Replacements in a nanobody designed against a Rap1a immunity protein domain

The target was the Rap1a immunity protein domain-containing protein from Paremcibacter congregatus.

Target sequence: MRILLACMMLLGAAPAEAKTLTVAEALAIEARVKTGHFGAQAEMLALGHYVQGMIEGNMSYYHRLRQDNTPTRFCLPTDPGFSFSMQAFFKIMHERKETERDTSAAEAVLQSFETHYPCQN

Starting nanobody (VHH), numbered sequentially along the chain: QVQLVESGGGLVQPGGSLRLSCVDSRSFFIINAMNWYRQAPGKERELVAALSYRGSTYYADSVKGRFTISRDNAKNTVYLQMRDLKPEDTAVYYCNLKDFFDEDFLPWGQGTQVTVSS

Structure prediction before any mutation:
């Protein structure tokens, strides 16, 4: 997806309207993989790269705030064994009520961080 | 679905070197963080080395200075380079991650046996 969009911009095509990935869209990719639809593995790979970028960006900014003693909305463990996986990502997606899945997948991840890793006072 | 596969173990003399490899055999998931664990017979599995998403590393005191964890993004592979091996390093070595949400590990692979004998 990002490569195709970049090619369109290089050829002078207007950029496609940007859309936020929703919980429902992430779960639809998972479902297509499970049922063996054509192109589903490529969609899952692209989703994996999206999740990787989202987590790397969020963690880089989070650690910068922590180093500066700026308050954060969640407080992650300092254990070097702490990590985030695609299995965790989909568990978070599945936790959303079916009627609330038109919301941002990235926001759902951040809300899950806040729920599971509240800062202590 | 991730399927972790460890390799590179073997029999070596004390002071020898081995490089362990960890891959996702399905090539489904981009590996950016990974930990190495080991389990000697009759003992609990212990964390040996960790590589975070940001590239930070951690080593258990027993291996610090002798082991190096690294990542090759082109091969989607994480390595554990072991040098100056000692008999107490004898164990089955596994790569894995704790799950963010429930602190559950990913499915364990078979591991790779490292045997250091004089």
């Amino acid at each position: 997806m990002r490569i195709l969009l970049a090619c369109m911009m290089l050829l002078g095509a207007a950029p496609a309207e940007a859309k936020t990935l929703t919980v429902a869209e992430a779960l639809a990719i998972e479902a297509r993989v499970k049922t063996g639809h054509f192109g589903a593995q490529a969609e899952m790979l692209a989703l994996g790269h999206y999740v990787q970028g989202m987590i790397e960006g969020n963690m880089s900014y989070y650690h910068r705030l922590r180093q500066d003693n700026t308050p954060t909305r969640f407080c992650l463990p300092t254990d070097p064994g702490f990590s985030f996986s695609m299995q965790a990502f989909f568990k978070i997606m599945h936790e959303r009520k079916e009627t609330e899945r038109d919301t941002s997948a990235a926001e759902a991840v951040l809300q899950s961080f806040e729920t599971h890793y509240p800062c202590q006072n | 679905q991730v399927q972790l596969v460890e390799s590179g173990g073997g029999l070596v003399q004390p002071g020898g070197s081995l490089r362990l490899s960890c891959v996702d055999s399905r090539s489904f998931f981009i590996i950016n963080a990974m930990n190495w664990y080991r389990q000697a017979p009759g003992k609990e599995r212990e964390l040996v080395a960790a590589l975070s998403y940001r590239g930070s590393t951690y080593y258990a005191d027993s291996v610090k200075g002798r082991f190096t964890i690294s990542r090759d993004n082109a091969k989607n592979t994480v390595y554990l380079q072991m040098r100056d091996l000692k008999p107490e390093d004898t164990a089955v070595y596994y790569c894995n991650l704790k799950d963010f949400f429930d602190e559950d590990f990913l499915p364990w692979g078979q591991g790779t046996q490292v045997t250091v004998s004089s």

Every structure and every effect on binding described here was computed, not measured.

(1) The first variant, p.Ile30Gly + p.Asp102Phe, altered the binding loops CDR1 and CDR3. The old residues had no assignable contacts because the starting design could not be placed reliably on the target. The pair was computed to be favorable and was carried forward. Phe102 lay against target Gln87, Ala88 and Lys91, while Gly30 only grazed target Met86. The ring plausibly covered the nonpolar parts of its neighbors, but neither replacement was tested alone.

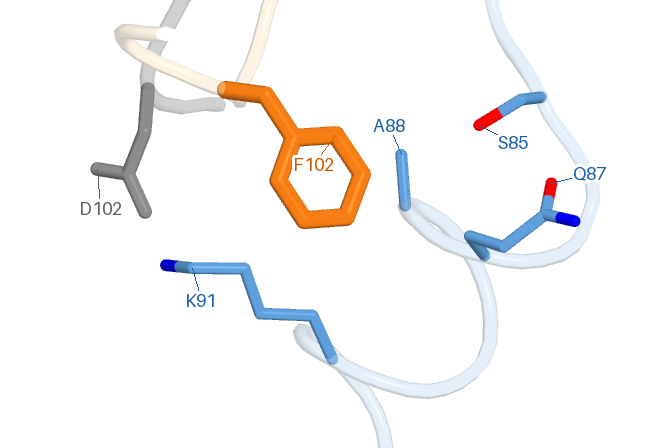
Replacement p.Asp102Phe, with the old side chain in gray, the new one in orange, and target Ser85, Gln87, Ala88 and Lys91 in blue. The close-ups each come from a single predicted structure, whose polar contacts are dashed; the text follows the consensus of the predictions, so the two can differ.

(2) Replacement p.Phe102Trp enlarged the ring that rested on target Gln87, Ala88 and Lys91. Predicted affinity decreased, and Phe102 stayed. The variant had no dependable binding geometry, perhaps because the indole was too large for this helical surface.

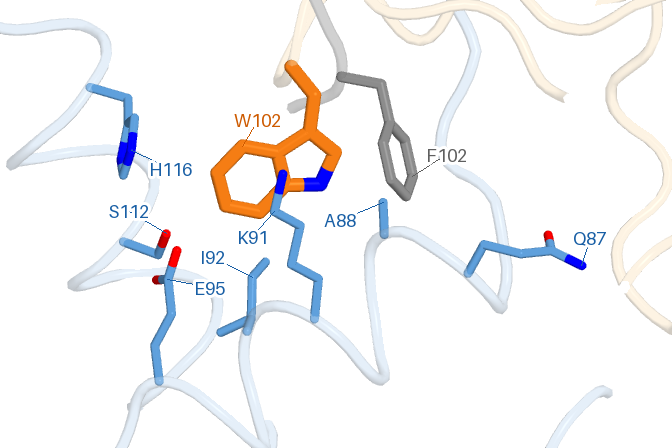
Replacement p.Phe102Trp near target Gln87, Ala88, Lys91 and Ile92.

(3) In CDR1, p.Ile31Leu reshaped a side chain in contact with target Phe84. The variant was inferior by the score and was dropped. Its position on the target was uncertain. Since the two residues are equal in size and similarly hydrophobic, the branching of isoleucine probably mattered for the fit or the loop's shape.

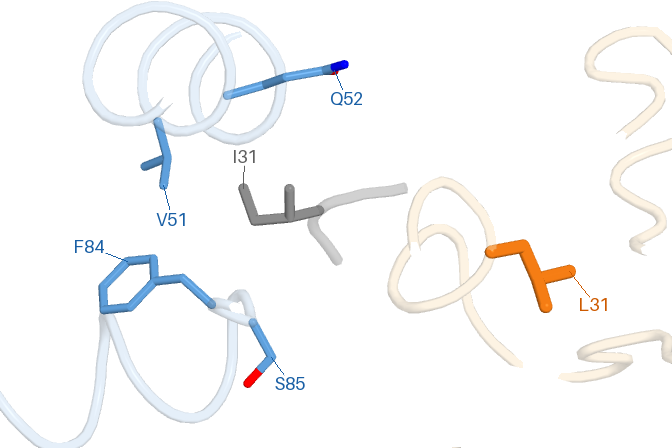
Variant p.Ile31Leu laid onto the earlier pose, near target Val51, Gln52, Phe84 and Ser85.

(4) Variant p.Asp99Asn neutralized a CDR3 residue that hydrogen-bonded to both the backbone and side chain of target Ser85. The change was expected to hurt, so Asp99 remained. No reliable complex emerged. An amide swaps one accepting oxygen for a donor group, which may have disrupted this arrangement.

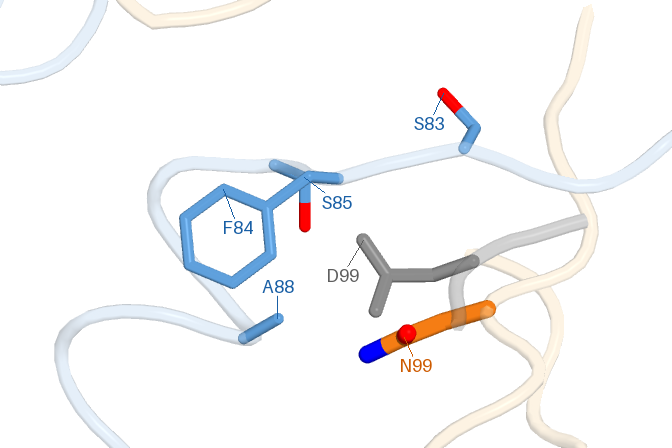
Replacement p.Asp99Asn beside target Ser83, Phe84, Ser85 and Ala88.

(5) Variant p.Ile31Leu + p.Tyr58Gln changed residues that touched target Phe84 and Pro80, respectively. By the model, it was less likely to bind than the best design so far, and neither change was kept. Its contacts could not be assigned. Leu31 had already been unfavorable alone, so the effect of Gln58 remained unknown.

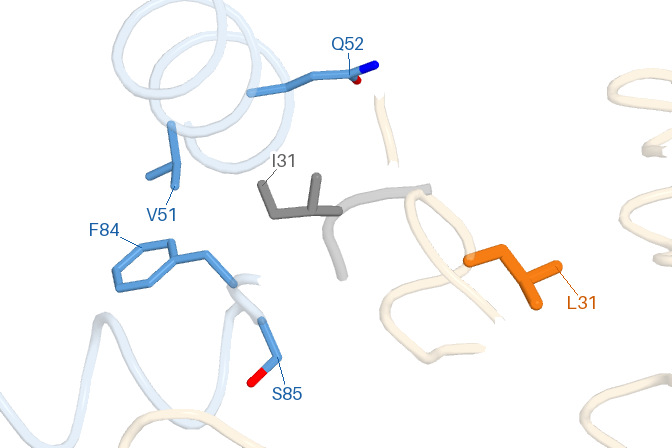
Replacement p.Ile31Leu in the double variant, laid onto the earlier pose near target Gln52 and Phe84.

(6) In CDR2, p.Tyr58Ala removed a ring that leaned on target Pro80. This was computed to be unfavorable, and Tyr58 was retained. The binder no longer had a well-defined placement. Aromatic rings often pack well against proline, and a methyl group probably could not reach as far.

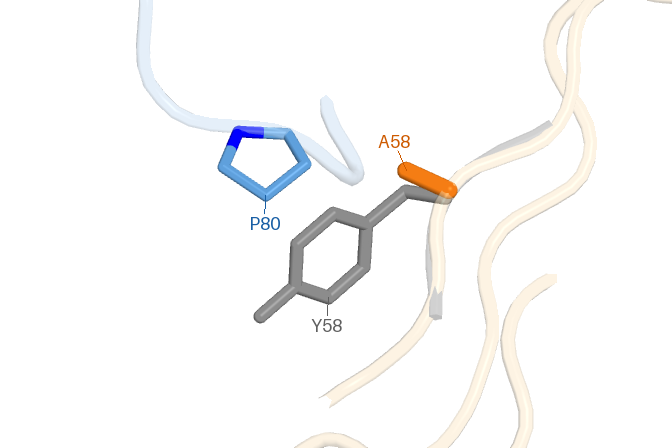
Variant p.Tyr58Ala superimposed on the earlier pose, with target Pro80.

(7) Replacement p.Arg54Leu put a shorter, nonpolar side chain where arginine had lain against target His63. Predicted affinity fell, and the variant was set aside. Its orientation was unresolved. The reach or flat guanidinium group of arginine may have suited the histidine ring better.

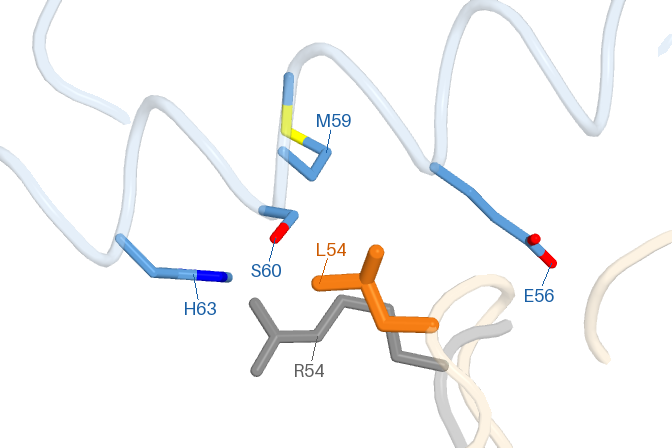
Replacement p.Arg54Leu near target Glu56, Met59, Ser60 and His63.

(8) Variant p.Phe29Ser exchanged a CDR1 ring that contacted target Met44, Leu45 and Met86 for a small polar group. It was inferior by the score, leaving Phe29 in place. No trustworthy interface was obtained, and serine probably left this hydrophobic patch uncovered.

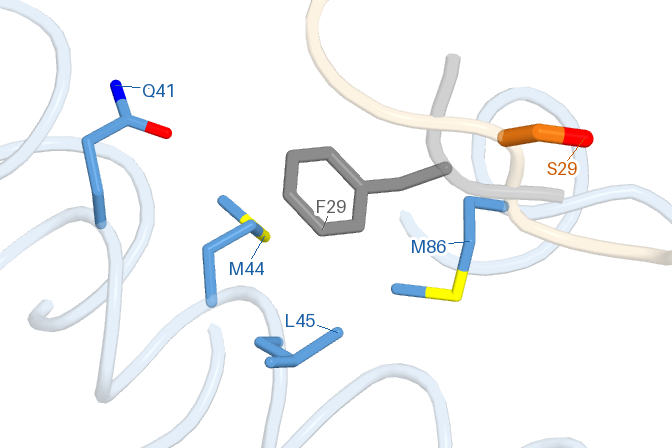
Variant p.Phe29Ser laid onto the earlier pose, with target Met44, Leu45 and Met86.

(9) Replacement p.Ala33Gly removed the methyl group of a CDR1 residue that only brushed target Ser83. Predicted affinity increased greatly, and this became the best design so far. The Gly33 backbone hydrogen-bonded to the backbone of target Phe82 and to target Ser83. Binder Phe29 and Ile31 gained contacts with target His49 and Met59, respectively, and the Gly30 backbone bonded to target Gln52. Binder Asn35 lost its hydrogen bond and packing with target Gly81. Glycine probably let the main chain approach the target loop more closely, reseating CDR1.

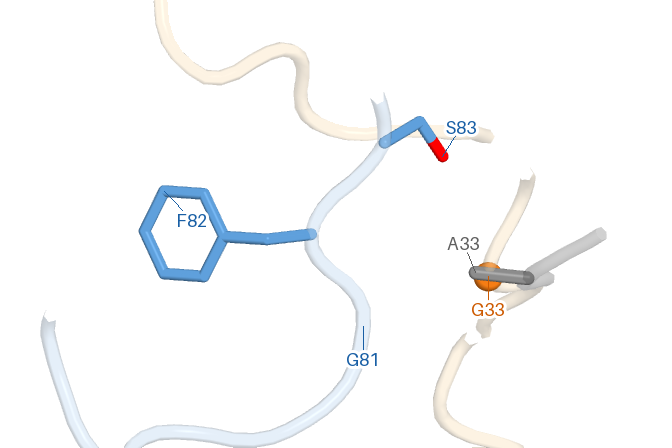
Replacement p.Ala33Gly, with the old binder laid onto the new pose beside target Gly81, Phe82 and Ser83.

(10) Variant p.Phe29Gln replaced the ring that now touched target Leu45, Gly48, His49 and Met86. It was computed to be strongly unfavorable and was discarded. The complex was too uncertain to interpret. Together with the serine result, this suggested that the patch needed a large nonpolar surface, which a longer polar side chain did not supply.

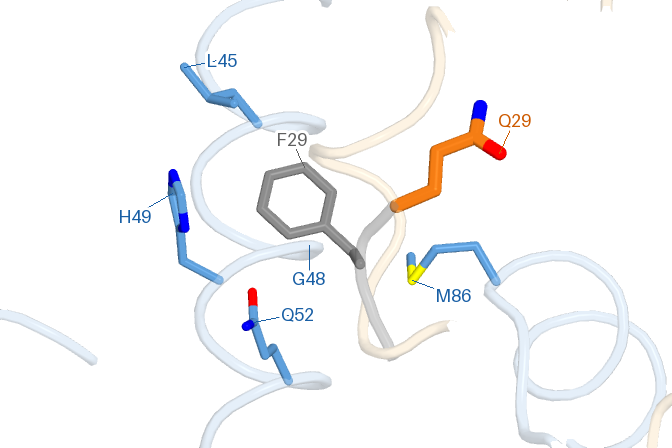
Replacement p.Phe29Gln among target Leu45, Gly48, His49 and Met86.

(11) Replacement p.Gly30Arg added a long, positive side chain where the binder backbone hydrogen-bonded to target Gln52. The variant was far less likely to bind, by the model, and Gly30 stayed. No settled pose was found. The site may have lacked room, or the loop may have needed backbone angles most accessible to glycine.

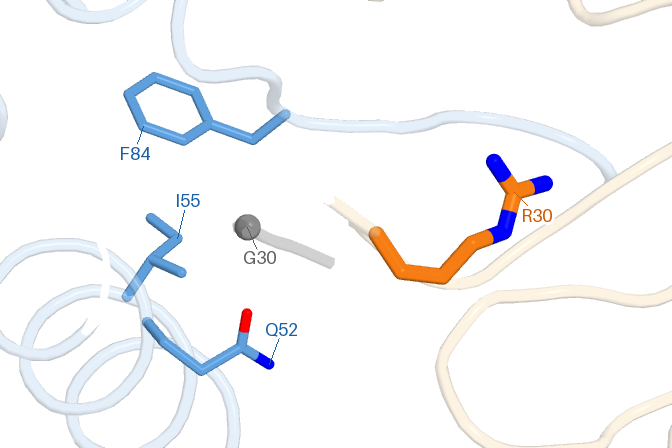
Variant p.Gly30Arg overlaid on the earlier pose, near target Gln52, Ile55 and Phe84.

(12) With p.Asn35Asp, a negative charge entered a position in marginal contact with target Pro80 and Gly81. This was expected to hurt severely and was not adopted. The variant could not be positioned reliably. The faint original contacts did not explain so large an effect, although partly burying an unpaired charge was one possibility.

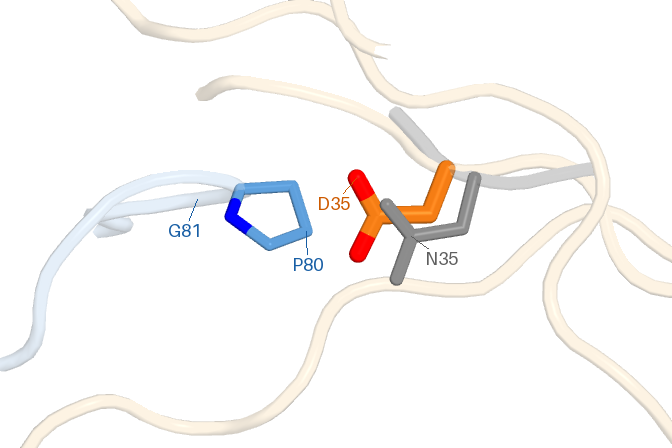
Replacement p.Asn35Asp next to target Pro80 and Gly81.

(13) In CDR3, p.Phe100Thr shrank a residue surrounded by target Leu76, Pro77, Phe82, Ser83, Phe84, Phe113 and Tyr117. Its backbone also hydrogen-bonded to the target's Ser83 backbone and Tyr117. Predicted affinity decreased sharply, and threonine was rejected. No credible binding mode remained, probably because threonine was too small and polar for this largely hydrophobic pocket.

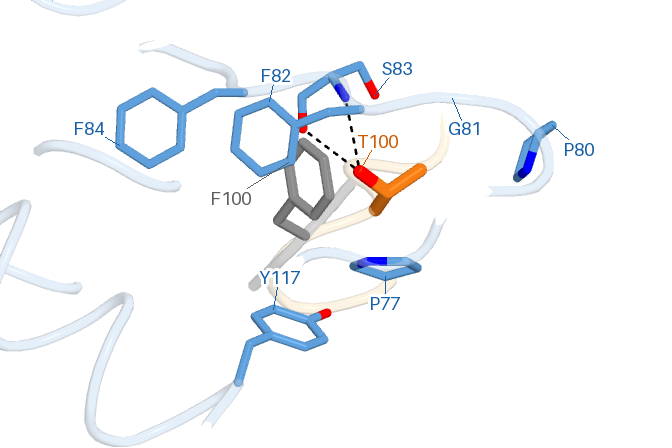
Replacement p.Phe100Thr with target Pro77, Phe82, Ser83, Phe84 and Tyr117.

(14) Variant p.Tyr53Asn shortened a CDR2 residue that lay against target Met59 and His63 and hydrogen-bonded to the latter. It was inferior by the score, so Tyr53 was kept. The binder shifted, and Asn53 bonded to the backbone of target Phe84. Binder Phe28 reached target Met44 and Met86, and Asn35 regained its bond to target Gly81. However, binder Phe29 left target Gly48 and His49, and Gly30 lost its bond to target Gln52. The new contacts apparently did not compensate for those lost along the target helix.

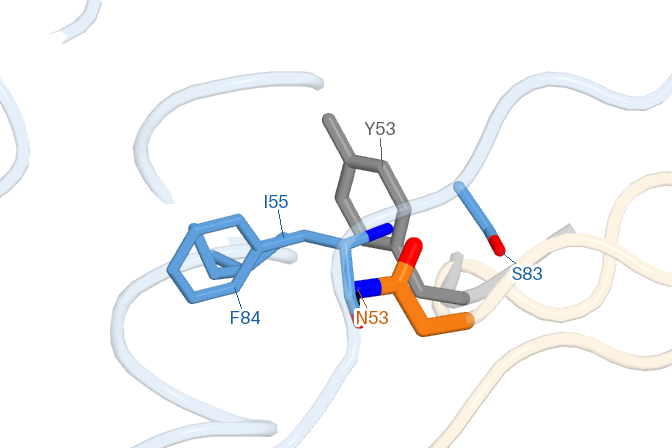
Replacement p.Tyr53Asn, with the old binder laid onto the new pose near target Ile55, Ser83 and Phe84.

(15) Replacement p.Phe100Leu put an aliphatic side chain in place of the ring held among target Leu76, Pro77, Phe82, Ser83, Phe84, Phe113 and Tyr117. The variant was far superior by the score and became the best design so far. Leu100 kept that packing, apart from target Leu76, and kept the backbone bond with target Ser83, though not the bond to Tyr117. Binder Asn32 gained contact with target Ser83, and Asn35 recovered its bond and packing with target Gly81. Binder Gly33 lost its bond to target Ser83, while binder Tyr58 and Lys98 lost contact with target Pro80 and Phe82, respectively. These exchanges did not clearly explain the large gain, but leucine may have filled the pocket with less crowding.

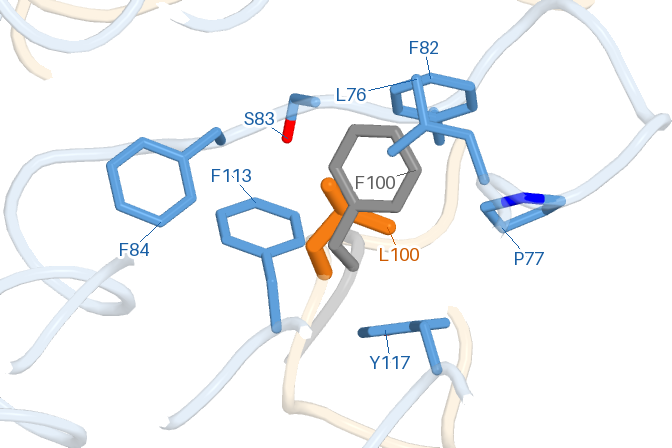
Replacement p.Phe100Leu among target Leu76, Pro77, Phe82, Phe84, Phe113 and Tyr117.

(16) Variant p.Leu100Pro altered the same residue, which occupied the pocket and paired with the backbone of target Ser83. It was computed to be highly unfavorable, and Leu100 remained. New contacts could not be established. Proline lacks a backbone NH and restricts the chain, so it probably disturbed the pairing while filling less of the pocket.

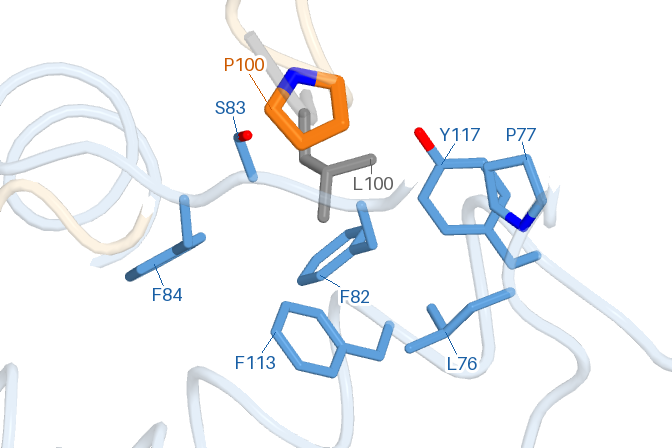
Replacement p.Leu100Pro near target Pro77, Phe82, Ser83, Phe84 and Tyr117.

(17) Variant p.Phe28Gln + p.Leu100His changed a CDR1 residue that skimmed target Gln52 and the leucine seated against target Phe82, Phe84 and their neighbors. By the model, it was much less likely to bind, and both replacements were dropped. Its placement was indeterminate. A polar imidazole in the hydrophobic pocket was a plausible cause, but its effect could not be separated from that of Gln28.

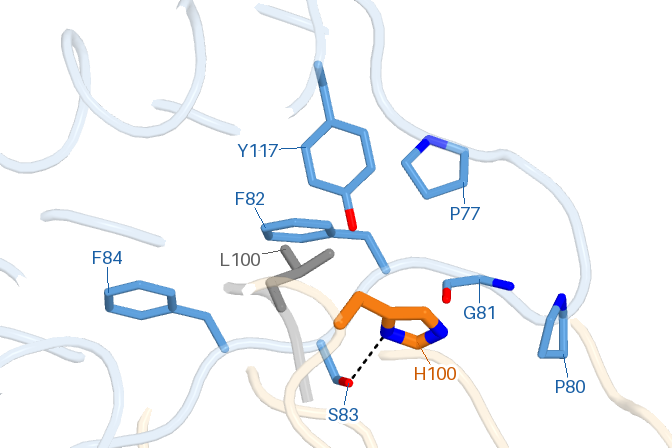
Replacement p.Leu100His with target Pro77, Phe82, Phe84 and Tyr117.

(18) In CDR2, p.Ser52Met lengthened a small side chain adjoining target Pro80. Predicted affinity decreased substantially, and Ser52 was retained. The model gave no reliable arrangement. Methionine may have been too bulky for the space beside the target loop.

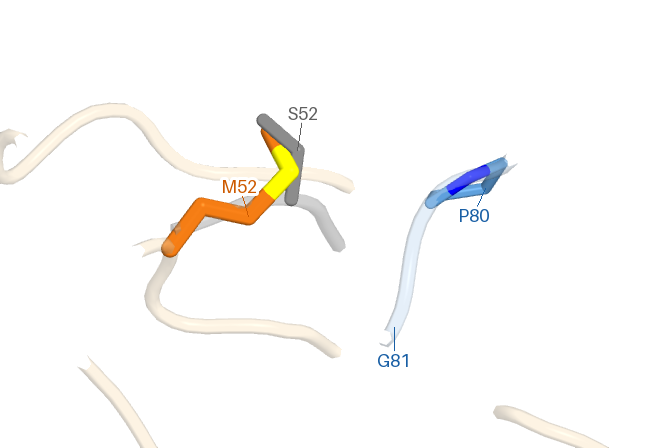
Replacement p.Ser52Met beside target Pro80 and Gly81.

(19) Replacement p.Gly30Glu added an acidic side chain to the residue whose backbone bonded to target Gln52. It was expected to hurt greatly and was not kept. The pose was again uncertain. Because both charges fared poorly here, and the starting design with isoleucine also lacked a clear pose, space or backbone geometry was a likelier constraint than charge.

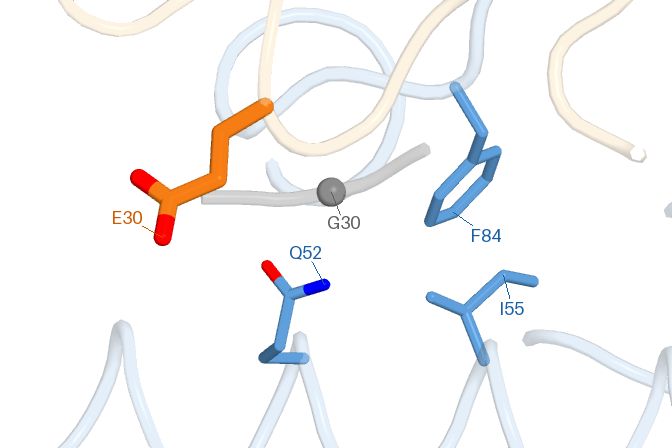
Variant p.Gly30Glu laid onto the earlier pose, with target Gln52, Ile55 and Phe84.

The best design overall was variant 15, which carried p.Ile30Gly + p.Ala33Gly + p.Phe100Leu + p.Asp102Phe. By the model, it was far more likely to bind than the starting design, and its interface was predicted with confidence.

Final sequence: QVQLVESGGGLVQPGGSLRLSCVDSRSFFGINGMNWYRQAPGKERELVAALSYRGSTYYADSVKGRFTISRDNAKNTVYLQMRDLKPEDTAVYYCNLKDLFFEDFLPWGQGTQVTVSS

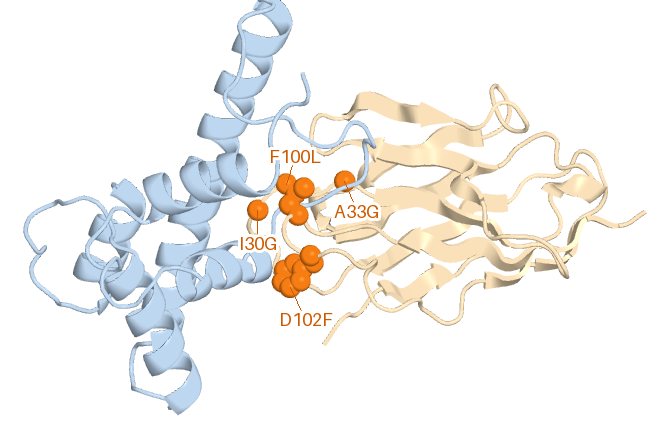
The whole final complex, with the target in pale blue, the binder in pale orange and the side chains that differ from the start as orange spheres.

The predictions favored a binder whose main chain lay close to the target loop from Pro80 to Ser85. Binder Ile31 paired backbone to backbone with target Phe84, Gly33 with target Phe82, and Lys98 and Leu100 with target Ser83. Polar side chains supported this pairing: Asp99 bonded to target Ser83 and Ser85, and Asn35 to target Gly81. Small residues were preferred nearby, namely glycine at binder positions 30 and 33 and serine at 52.

Around this core, the predictions favored hydrophobic side chains of particular shapes. Leucine suited binder position 100 better than phenylalanine, isoleucine suited 31 better than leucine, and phenylalanine was preferred at 29 and 102. Binder Tyr53 and Arg54 engaged the target helix at His63. Binder Phe101, which was never varied, contacted target Phe84, Ile92, Ser112, Phe113, His116 and Tyr117.

The predictions argued against added bulk at binder positions 30, 33, 52 and 102, polar side chains at 29 and 100, and proline at 100. They also disfavored exchanging acid and amide at 35 or 99, and shortening Tyr53, Arg54 or Tyr58, although Tyr58 was tested only while it still touched the target.